The target is a thioredoxin family protein from Halomicrobium.

Target sequence: MSVTLKDFYADWCGPCKTQDPILEELEEDWPDVDFEKVDVDEEQDVANEYQVRSLPTLVVENDDGVVERFVGVTQRDDLEEALQTAEA

Starting binder sequence: DNFKSIEELLDALRALQNTDEFKKVKRDNPEAYKLLQKIYDRIKESGGKYDDELDAAFDEAYDYIMQNGTKEDRKFFYQYGYYYNEWYKSQ

The two are predicted to dock like this:
Amino acid sequence: MSVTLKDFYADWCGPCKTQDPILEELEEDWPDVDFEKVDVDEEQDVANEYQVRSLPTLVVENDDGVVERFVGVTQRDDLEEALQTAEA
Amino acid sequence: DNFKSIEELLDALRALQNTDEFKKVKRDNPEAYKLLQKIYDRIKESGGKYDDELDAAFDEAYDYIMQNGTKEDRKFFYQYGYYYNEWYKSQ
Repeated sequence: MSVTLKDFYADWCGPCKTQDPILEELEEDWPDVDFEKVDVDEEQDVANEYQVRSLPTLVVENDDGVVERFVGVTQRDDLEEALQTAEA
Repeated sequence: DNFKSIEELLDALRALQNTDEFKKVKRDNPEAYKLLQKIYDRIKESGGKYDDELDAAFDEAYDYIMQNGTKEDRKFFYQYGYYYNEWYKSQ
């Protein structure tokens, strides 16, 4: 399975800055996952496709579709559980 | 951020409404303003309960603002969503 974690953010989003270091550390331990940042102001079509209503929103997906969606600052353990599920 | 009461959520939303940037939304895009106000009014009426009417208010605002809104209109929509979600998570 190809696994992607999409991070929907904006430059003006304070909580997104709290999320950033969590994702940076996670990425070091999950090199086979594609960590994709989606700027909702630059990629409105992608934000619309995922109907993002709040920032940050994190979406873990694989070849079969969305595995899990997280709204708000999300801690490493919850993200890792979703990534493990997505790889299975 | 934590909201310990519905009054704190409503105060945070009113603080957004009182900014110069929000007053510009009201002036320049009154439909976006109305839709954001509808979300606020439903939160106030329901005491923060997430129900079909609040969900519909968010959907209507989303559909309009993402197609027709400026960057600032979208920013306020996302801020309303953020504050409500922080309230909801603390319940």

All structures and binding effects described here were predicted, and none were measured.

## Trial 1

The starting binder served as the first reference, the best design so far. It received Tyr62Phe in helix 4 and Lys75Arg in helix 5. Tyr62 had hydrogen-bonded to target Asn48 and the Ala47 backbone and rested against Gln51, while Lys75 lay against target Trp12.

Predicted affinity was essentially unchanged, and the reference stayed. Phe62 traded the hydrogen bonds for packing against target Asn48, Gln51, Val52 and Arg53, and Arg75 still met Trp12. Binder Tyr78 and Asn85 gained hydrogen bonds, which may have offset the missing hydroxyl.

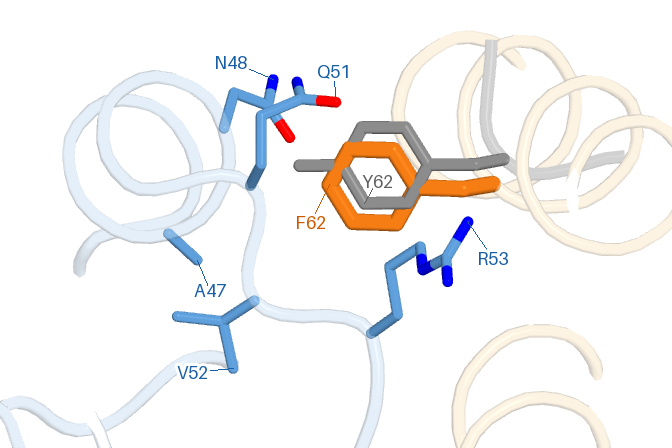
Tyr62Phe beside target Ala47, Asn48, Gln51, Val52 and Arg53, with the old side chain gray, the new one orange and target residues blue. In every panel, a dashed line is a polar contact in that particular model; only those that persist from model to model count as bonds in the text.

## Trial 2

Lys71Arg and Tyr78Pro both altered helix 5. Lys71 had touched target Asp41, and Tyr78 had nestled among target Trp12, Val40, Val52, Arg53, Ser54 and Leu55.

The pair was predicted to weaken binding greatly and was dropped. No reliable bound arrangement emerged. Proline was the likelier cause, since it removes the ring and interrupts helical hydrogen bonding.

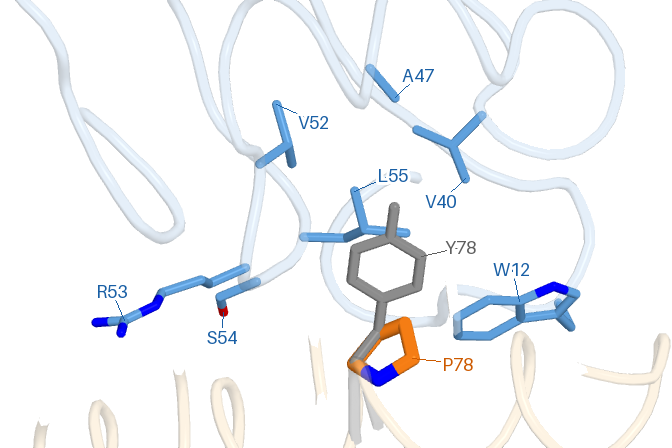
Tyr78Pro, overlaid on the reference pose, among target Trp12, Val40, Ala47 and Val52 through Leu55.

## Trial 3

Tyr50Asp changed a loop residue that grazed target Arg53. Gly81Ala changed a helix 5 residue in faint contact with target Arg53 and Ser54.

Predicted affinity decreased, so neither was kept. The binder's placement became uncertain. An added methyl may have crowded the target, or losing the tyrosine may have unsettled the binder's loop.

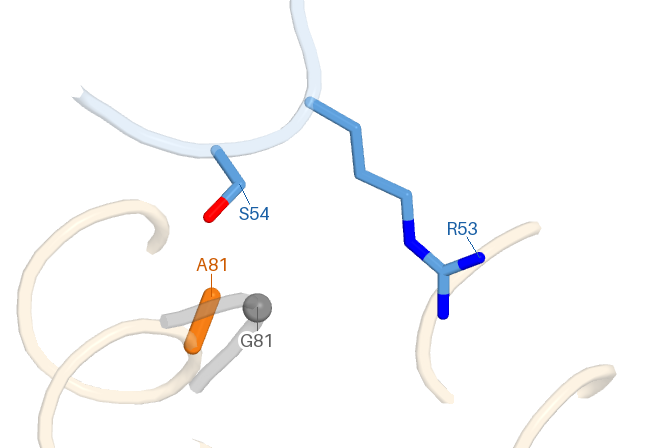
Gly81Ala near target Arg53 and Ser54.

## Trial 4

This trial combined Phe58Tyr and Asp59Ser in helix 4 with Lys71Arg and Lys89Arg in helix 5. Phe58 had skimmed target Arg53, with which Asp59 formed a salt bridge. Lys71 had touched target Asp41, and Lys89 had brushed target Val71, Gly72 and Val73.

Predicted binding held about level, leaving the reference in place. Tyr58 remained marginal, and Ser59 made only a hydrogen bond to Arg53. Possibly in compensation, Arg71 formed a salt bridge with Asp41, while Arg89 met Gly72 and hydrogen-bonded to the Val73 backbone.

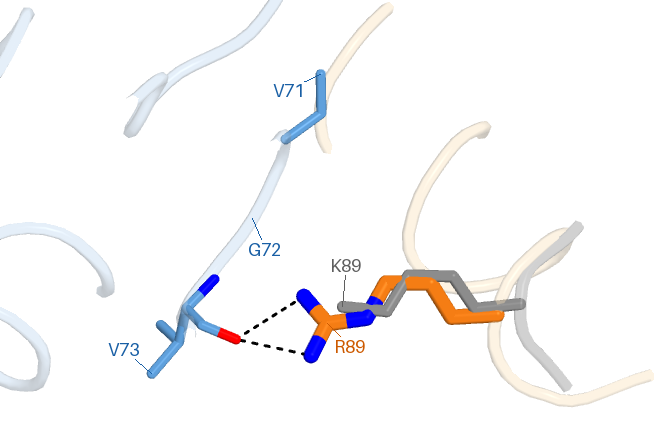
Lys89Arg beside target Val71, Gly72 and Val73.

## Trial 5

Glu8Asp, Lys24Glu and Glu31Lys fell in helices 1, 2 and 3, at positions with no lasting target contact. With them came Asp55Glu in helix 4, where the aspartate had formed a salt bridge with target Arg53.

Predicted affinity increased substantially, and this design became the reference. None of the new side chains engaged the target steadily, even Glu55. Binder Tyr62 gained packing against Arg53, and binder Asn85 hydrogen-bonded to target Ser54 as Tyr82 lost its backbone bond there. These shifts did not clearly explain so large a gain.

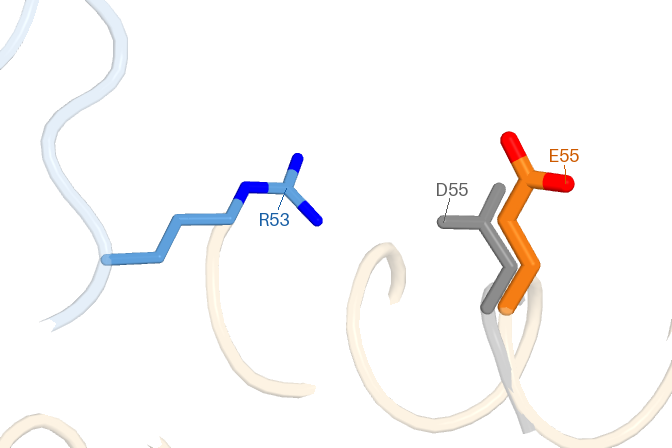
Asp55Glu and target Arg53.

## Trial 6

Asp11Asn in helix 1 and Glu21Asp in helix 2 replaced residues that made no persistent contact with the target.

Together they were predicted to strengthen binding and entered the reference. Both stayed out of the interface, although binder Gln79 now rested against target Trp12. Any benefit was presumably indirect, perhaps from removing a negative charge on the way to an acidic target.

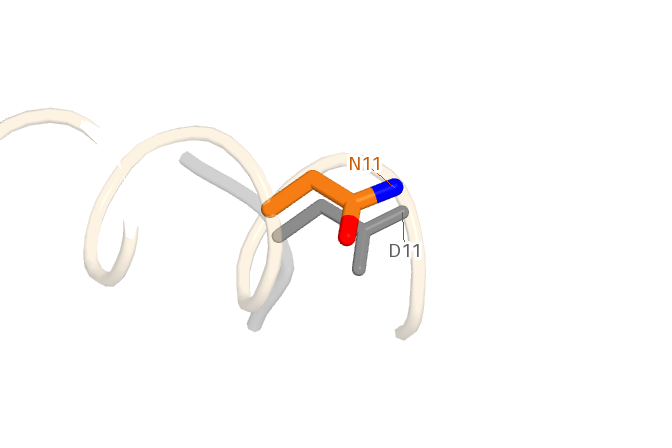
Asp11Asn, with no target residue near enough to draw.

## Trial 7

Arg42Glu reversed a helix 3 charge that had no regular target partner. Phe77Tyr added a hydroxyl to a helix 5 ring lying against target Arg53.

Predicted affinity fell sharply, and both were discarded. Tyr77 still met Arg53, binder Tyr62 hydrogen-bonded to target Asn48, and binder Gln79 left Trp12. The contacts hardly accounted for the loss, which could have reflected the added negative charge or a poorly accommodated hydroxyl.

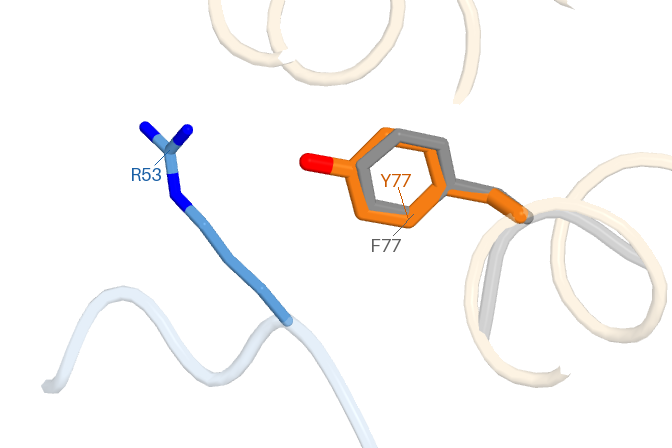
Phe77Tyr against target Arg53.

## Trial 8

Phe77Leu and Tyr78Trp replaced neighboring rings in helix 5. Phe77 had leaned on target Arg53, and Tyr78 had occupied the patch formed by target Trp12, Val40 and Val52 through Leu55.

A large decrease in affinity was predicted, and the reference stood. The complex could not be modelled with confidence. Tryptophan may have been too bulky for the patch, and leucine offered no flat face for the arginine.

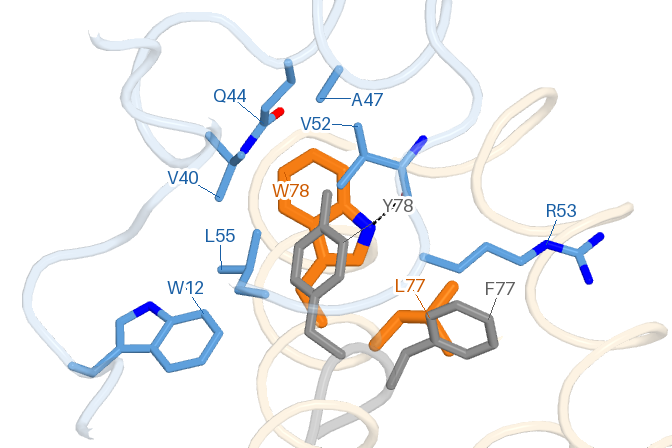
Tyr78Trp and Phe77Leu with target Trp12, Val40, Gln44, Ala47, Val52, Arg53 and Leu55.

## Trial 9

Asp59Gln, Lys71Leu, Lys75Glu and Tyr78Glu were made together. The original residues had, respectively, paired with target Arg53, touched target Asp41, lain against target Trp12 and filled the patch beside it.

The set was predicted to weaken binding severely and was not retained. No dependable pose remained. A carboxylate in place of the Tyr78 ring probably suited that largely nonpolar patch poorly, though the other changes could also have contributed.

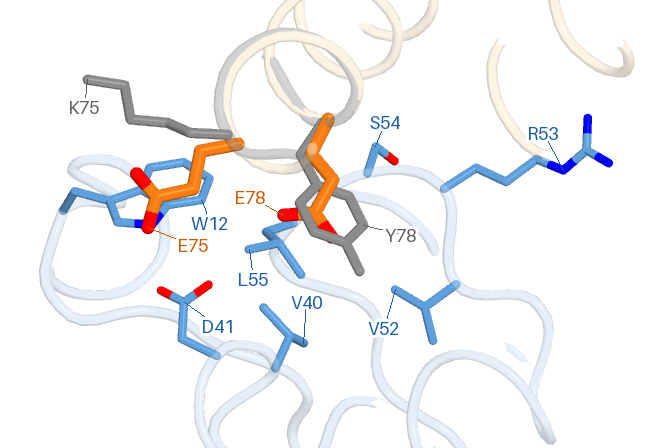
Tyr78Glu and Lys75Glu, overlaid on the reference pose, near target Trp12, Val40, Asp41 and Val52 through Leu55.

## Trial 10

Asp59Glu lengthened a salt-bridge partner of target Arg53, and Tyr82Leu replaced a helix 5 ring that rested on target Pro15.

Predicted affinity dropped steeply, so the reference was kept. Glu59 preserved the bridge, and Leu82 reached target Trp12, Cys13, Pro15 and Leu55. However, binder Arg74 lost its salt bridge to target Asp41, while binder Met66 and Tyr78 gained hydrogen bonds. The binder may have shifted into a less favorable position despite the leucine's wider contacts.

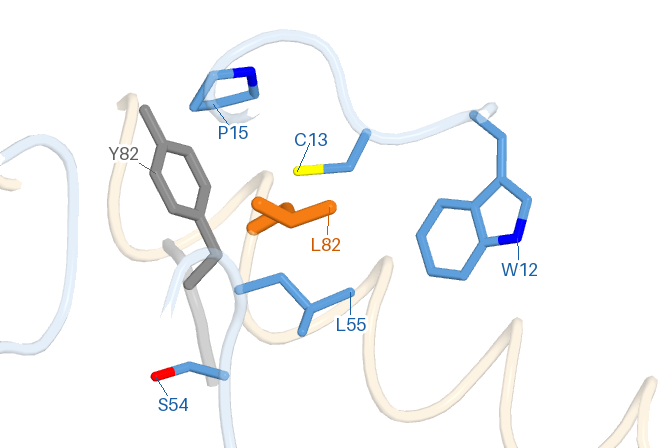
Tyr82Leu among target Trp12, Cys13, Pro15, Ser54 and Leu55.

## Trial 11

Met66Ile in helix 4 accompanied Phe77Asn, Glu86Thr and Lys89His in helix 5. Met66 and Glu86 had lightly touched target Asn48 and Gly72, respectively. Phe77 had lain against target Arg53, and Lys89 by now hydrogen-bonded to the target's Val71 backbone.

Binding was predicted to be much weaker, and the set was dropped. Ile66 met target Gln44 and binder Tyr62 gained backbone partners, but Asn77 scarcely reached Arg53, and Thr86 and His89 made no stable contact. Losing both the ring and the lysine's reach plausibly outweighed the additions.

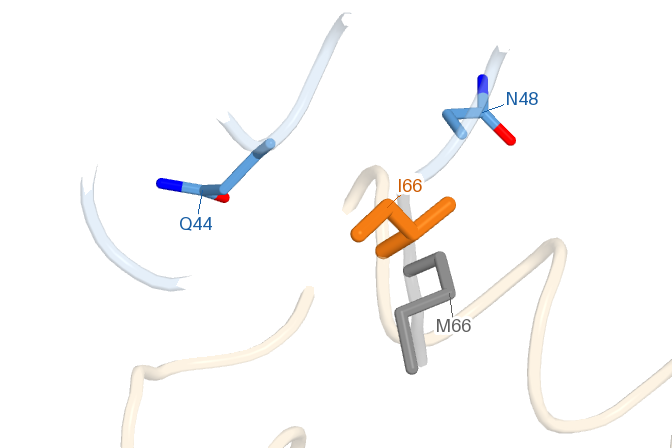
Met66Ile near target Gln44 and Asn48.

## Trial 12

Asp59Ser was paired with Tyr82Leu, changing the residues that had bridged to target Arg53 and covered target Pro15.

Predicted affinity decreased greatly, and neither carried forward. Ser59 hydrogen-bonded to Arg53, binder Glu55 formed a salt bridge with it, and Leu82 touched Pro15. Binder Arg74 again lost its bridge to Asp41, and binder Asn85 and Lys89 let go of target Val71. The shared result with trial 10 suggested that tyrosine's flat ring seated helix 5 better than leucine did.

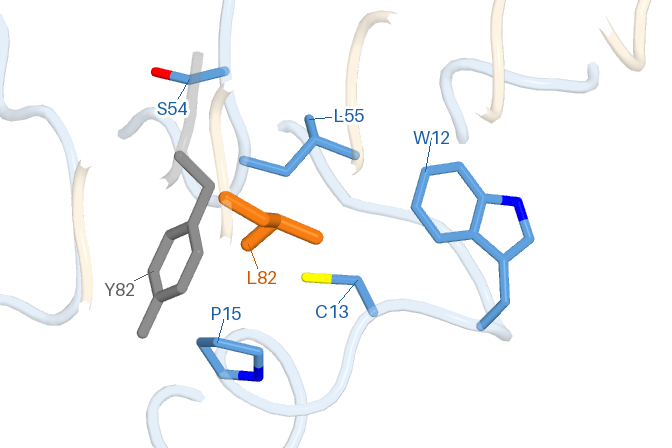
Tyr82Leu with target Trp12, Cys13, Pro15, Ser54 and Leu55.

## Trial 13

Tyr78Thr shortened the side chain in the patch between target Trp12 and Leu55. Lys89Arg replaced the hydrogen-bond donor to the target's Val71 backbone.

The pair was predicted to weaken binding markedly and was set aside. No convincing complex formed in the model. Because Arg89 had been tolerated in trial 4, threonine was the stronger suspect, probably being too small to fill the patch.

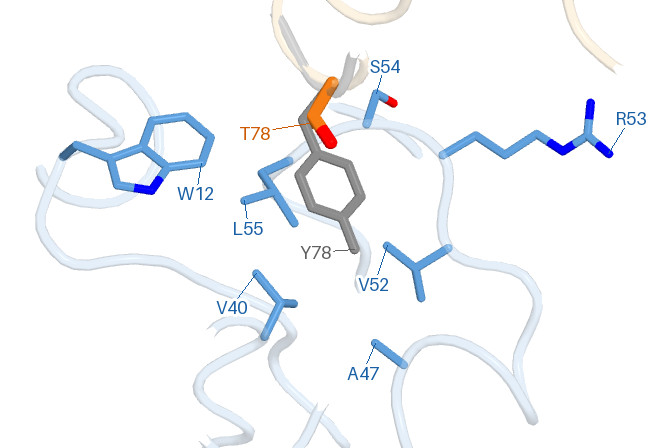
Tyr78Thr, overlaid on the reference pose, among target Trp12, Val40, Ala47 and Val52 through Leu55.

## Trial 14

Tyr50Trp enlarged a loop residue that no longer contacted the target consistently. Phe58Asp replaced a helix 4 ring that only skimmed target Arg53.

Predicted affinity increased, making this the new reference. Trp50 stayed clear of the target, while Asp58 joined binder Asp59 in forming salt bridges with Arg53. Turning a marginal contact into a charge pair was a plausible cause, although the tryptophan's share was not isolated.

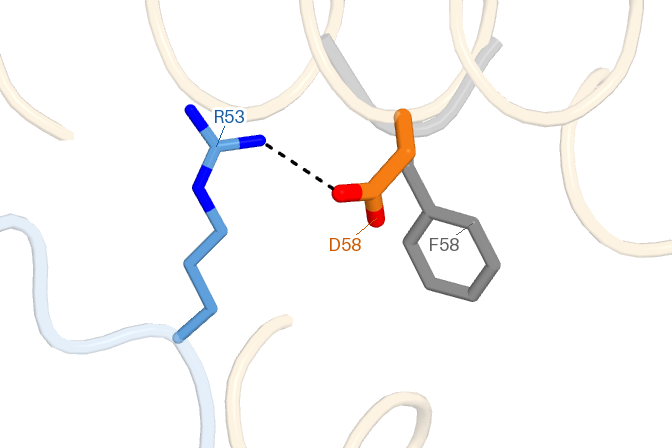
Phe58Asp beside target Arg53.

## Trial 15

Tyr62Trp enlarged the ring lying against target Gln51 and Arg53, and Lys75Asp replaced the side chain along target Trp12.

A steep loss of affinity was predicted, and the reference remained. The binding position could not be established. Tryptophan may have overfilled a site that accepted phenylalanine, while aspartate lacked the length and positive charge that suit an indole face.

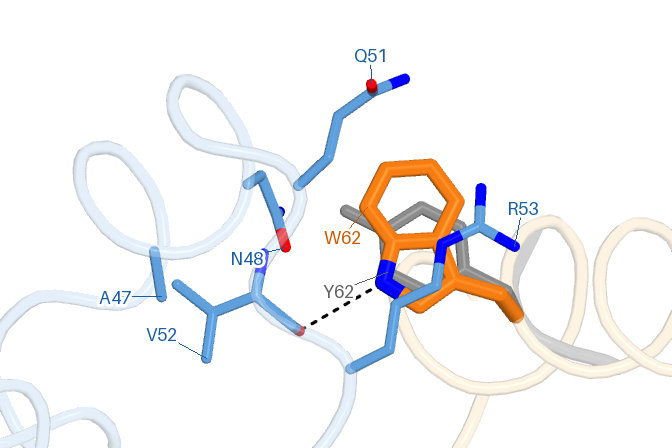
Tyr62Trp near target Ala47, Asn48, Gln51, Val52 and Arg53.

## Trial 16

Lys71Glu, Arg74Pro, Lys75Asp and Lys89Gln all fell in helix 5. Lys71 had touched target Asp41, and Arg74 had bridged to it while resting on target Gln44. Lys75 had met target Trp12, and Lys89 the target's Val71 backbone.

These substitutions were predicted to weaken binding drastically and were abandoned. The model gave no trustworthy pose. Acidic side chains near Asp41 likely brought repulsion, and proline may have distorted the helix besides removing the salt bridge.

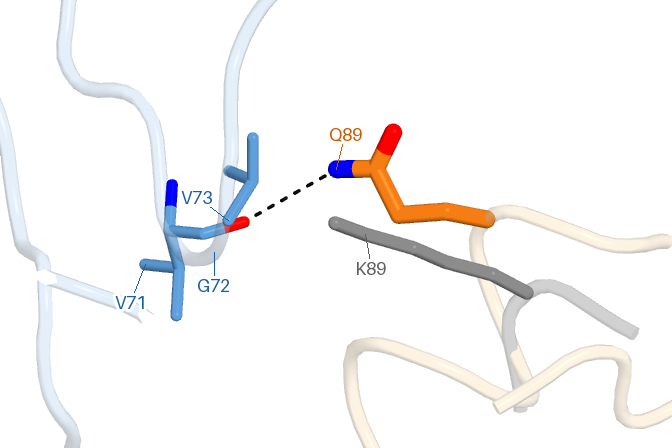
Lys89Gln near target Val71, Gly72 and Val73.

## Trial 17

Lys75Ala and Tyr78Ile changed residues that both touched target Trp12, with Tyr78 also contacting Val40 and Val52 through Leu55.

Predicted affinity was far lower, so the reference stayed. The bound orientation was unresolved. Alanine probably left Trp12 less covered, and branched isoleucine, though hydrophobic, likely could not match the tyrosine's shape.

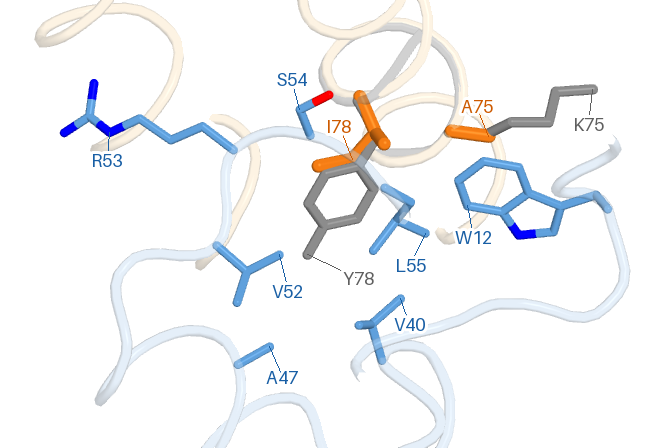
Tyr78Ile and Lys75Ala with target Trp12, Val40, Ala47 and Val52 through Leu55.

## Trial 18

Tyr62His altered the ring against target Gln51 and Arg53. Arg74Tyr replaced the residue that bridged to target Asp41 and lay along Gln44.

The combination was predicted to weaken binding considerably and was not adopted. His62 kept only Arg53, and Tyr74 retained Gln44 but offered Asp41 just a hydrogen bond. Binder Lys71 formed a salt bridge with Asp41, which apparently could not make up for the smaller ring and the missing arginine.

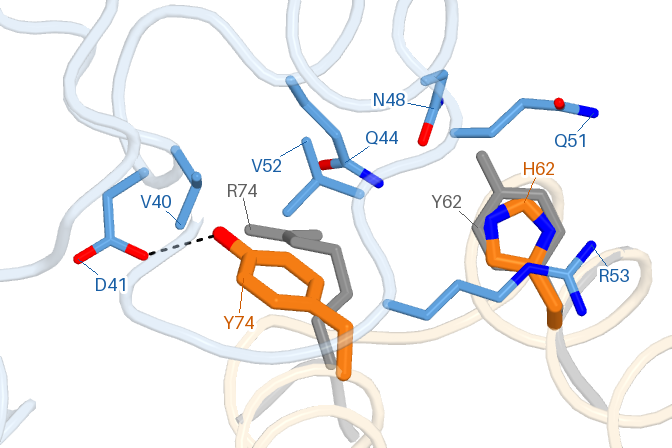
Tyr62His and Arg74Tyr among target Val40, Asp41, Gln44, Asn48, Gln51, Val52 and Arg53.

## Trial 19

Asp59Ser, Arg74His, Asn85Phe and Lys89Arg were combined. Asp59 and Arg74 had formed salt bridges with target Arg53 and Asp41, respectively. Asn85 had hydrogen-bonded to target Ser54 and touched Val71, whose backbone Lys89 bound.

Predicted affinity decreased sharply, and the reference was retained. Ser59 disengaged, His74 only hydrogen-bonded to Asp41, Phe85 moved onto Arg53, and Arg89 lay against Val71. Binder Gln79 and Tyr82 lost target Trp12 and Pro15. Giving up the charge pairs probably contributed to this broad rearrangement.

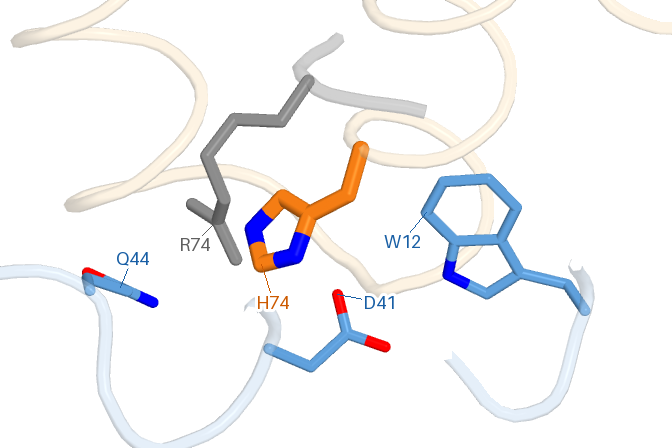
Arg74His near target Trp12, Asp41 and Gln44.

## The resulting design

The best design came from trial 14 and carried Glu8Asp, Asp11Asn, Glu21Asp, Lys24Glu, Glu31Lys, Tyr50Trp, Asp55Glu and Phe58Asp. It was predicted to bind much more strongly than the starting binder, with a confidently modelled interface.

Final binder sequence: DNFKSIEDLLNALRALQNTDDFKEVKRDNPKAYKLLQKIYDRIKESGGKWDDELEAADDEAYDYIMQNGTKEDRKFFYQYGYYYNEWYKSQ

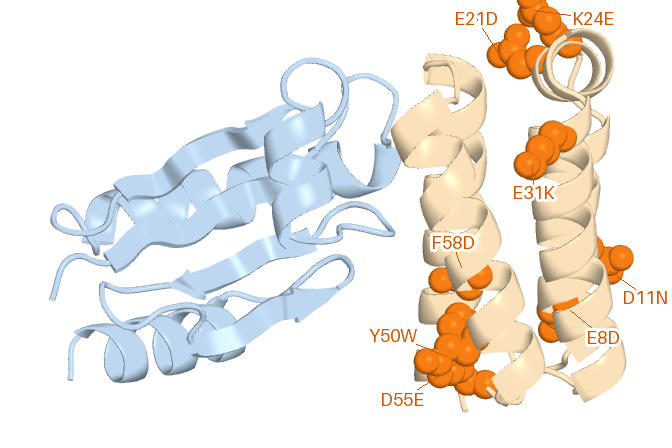
The final complex, with the target pale blue, the binder pale orange and side chains that differ from the start shown as orange spheres.

Every trial changed several residues, so preferences at single positions were inferences. The predictions favored tyrosine at binder position 78, set among target Trp12, Val40 and Val52 through Leu55. Every design that replaced it lost a reliable pose. They also favored surrounding target Arg53 with aspartates at binder positions 58 and 59, phenylalanine at 77, and tyrosine at 62, where phenylalanine was tolerated.

Target Asp41 was best served by binder Arg74, with lysine or arginine at 71. Target Trp12 suited a long, positive side chain at binder position 75, with Gln79 alongside. Binder Tyr82 covered target Pro15, while Asn85 and Lys89 supplied hydrogen bonds to target Ser54 and the Val71 backbone.

The predictions argued against proline in helix 5, acidic residues at binder positions 71 and 75, tryptophan or histidine at 62, leucine at 82, and any tested replacement at 74, 77 or 78. They favored keeping this interface intact while varying the residues around it, since Asp58 was the only retained substitution that contacted the target steadily.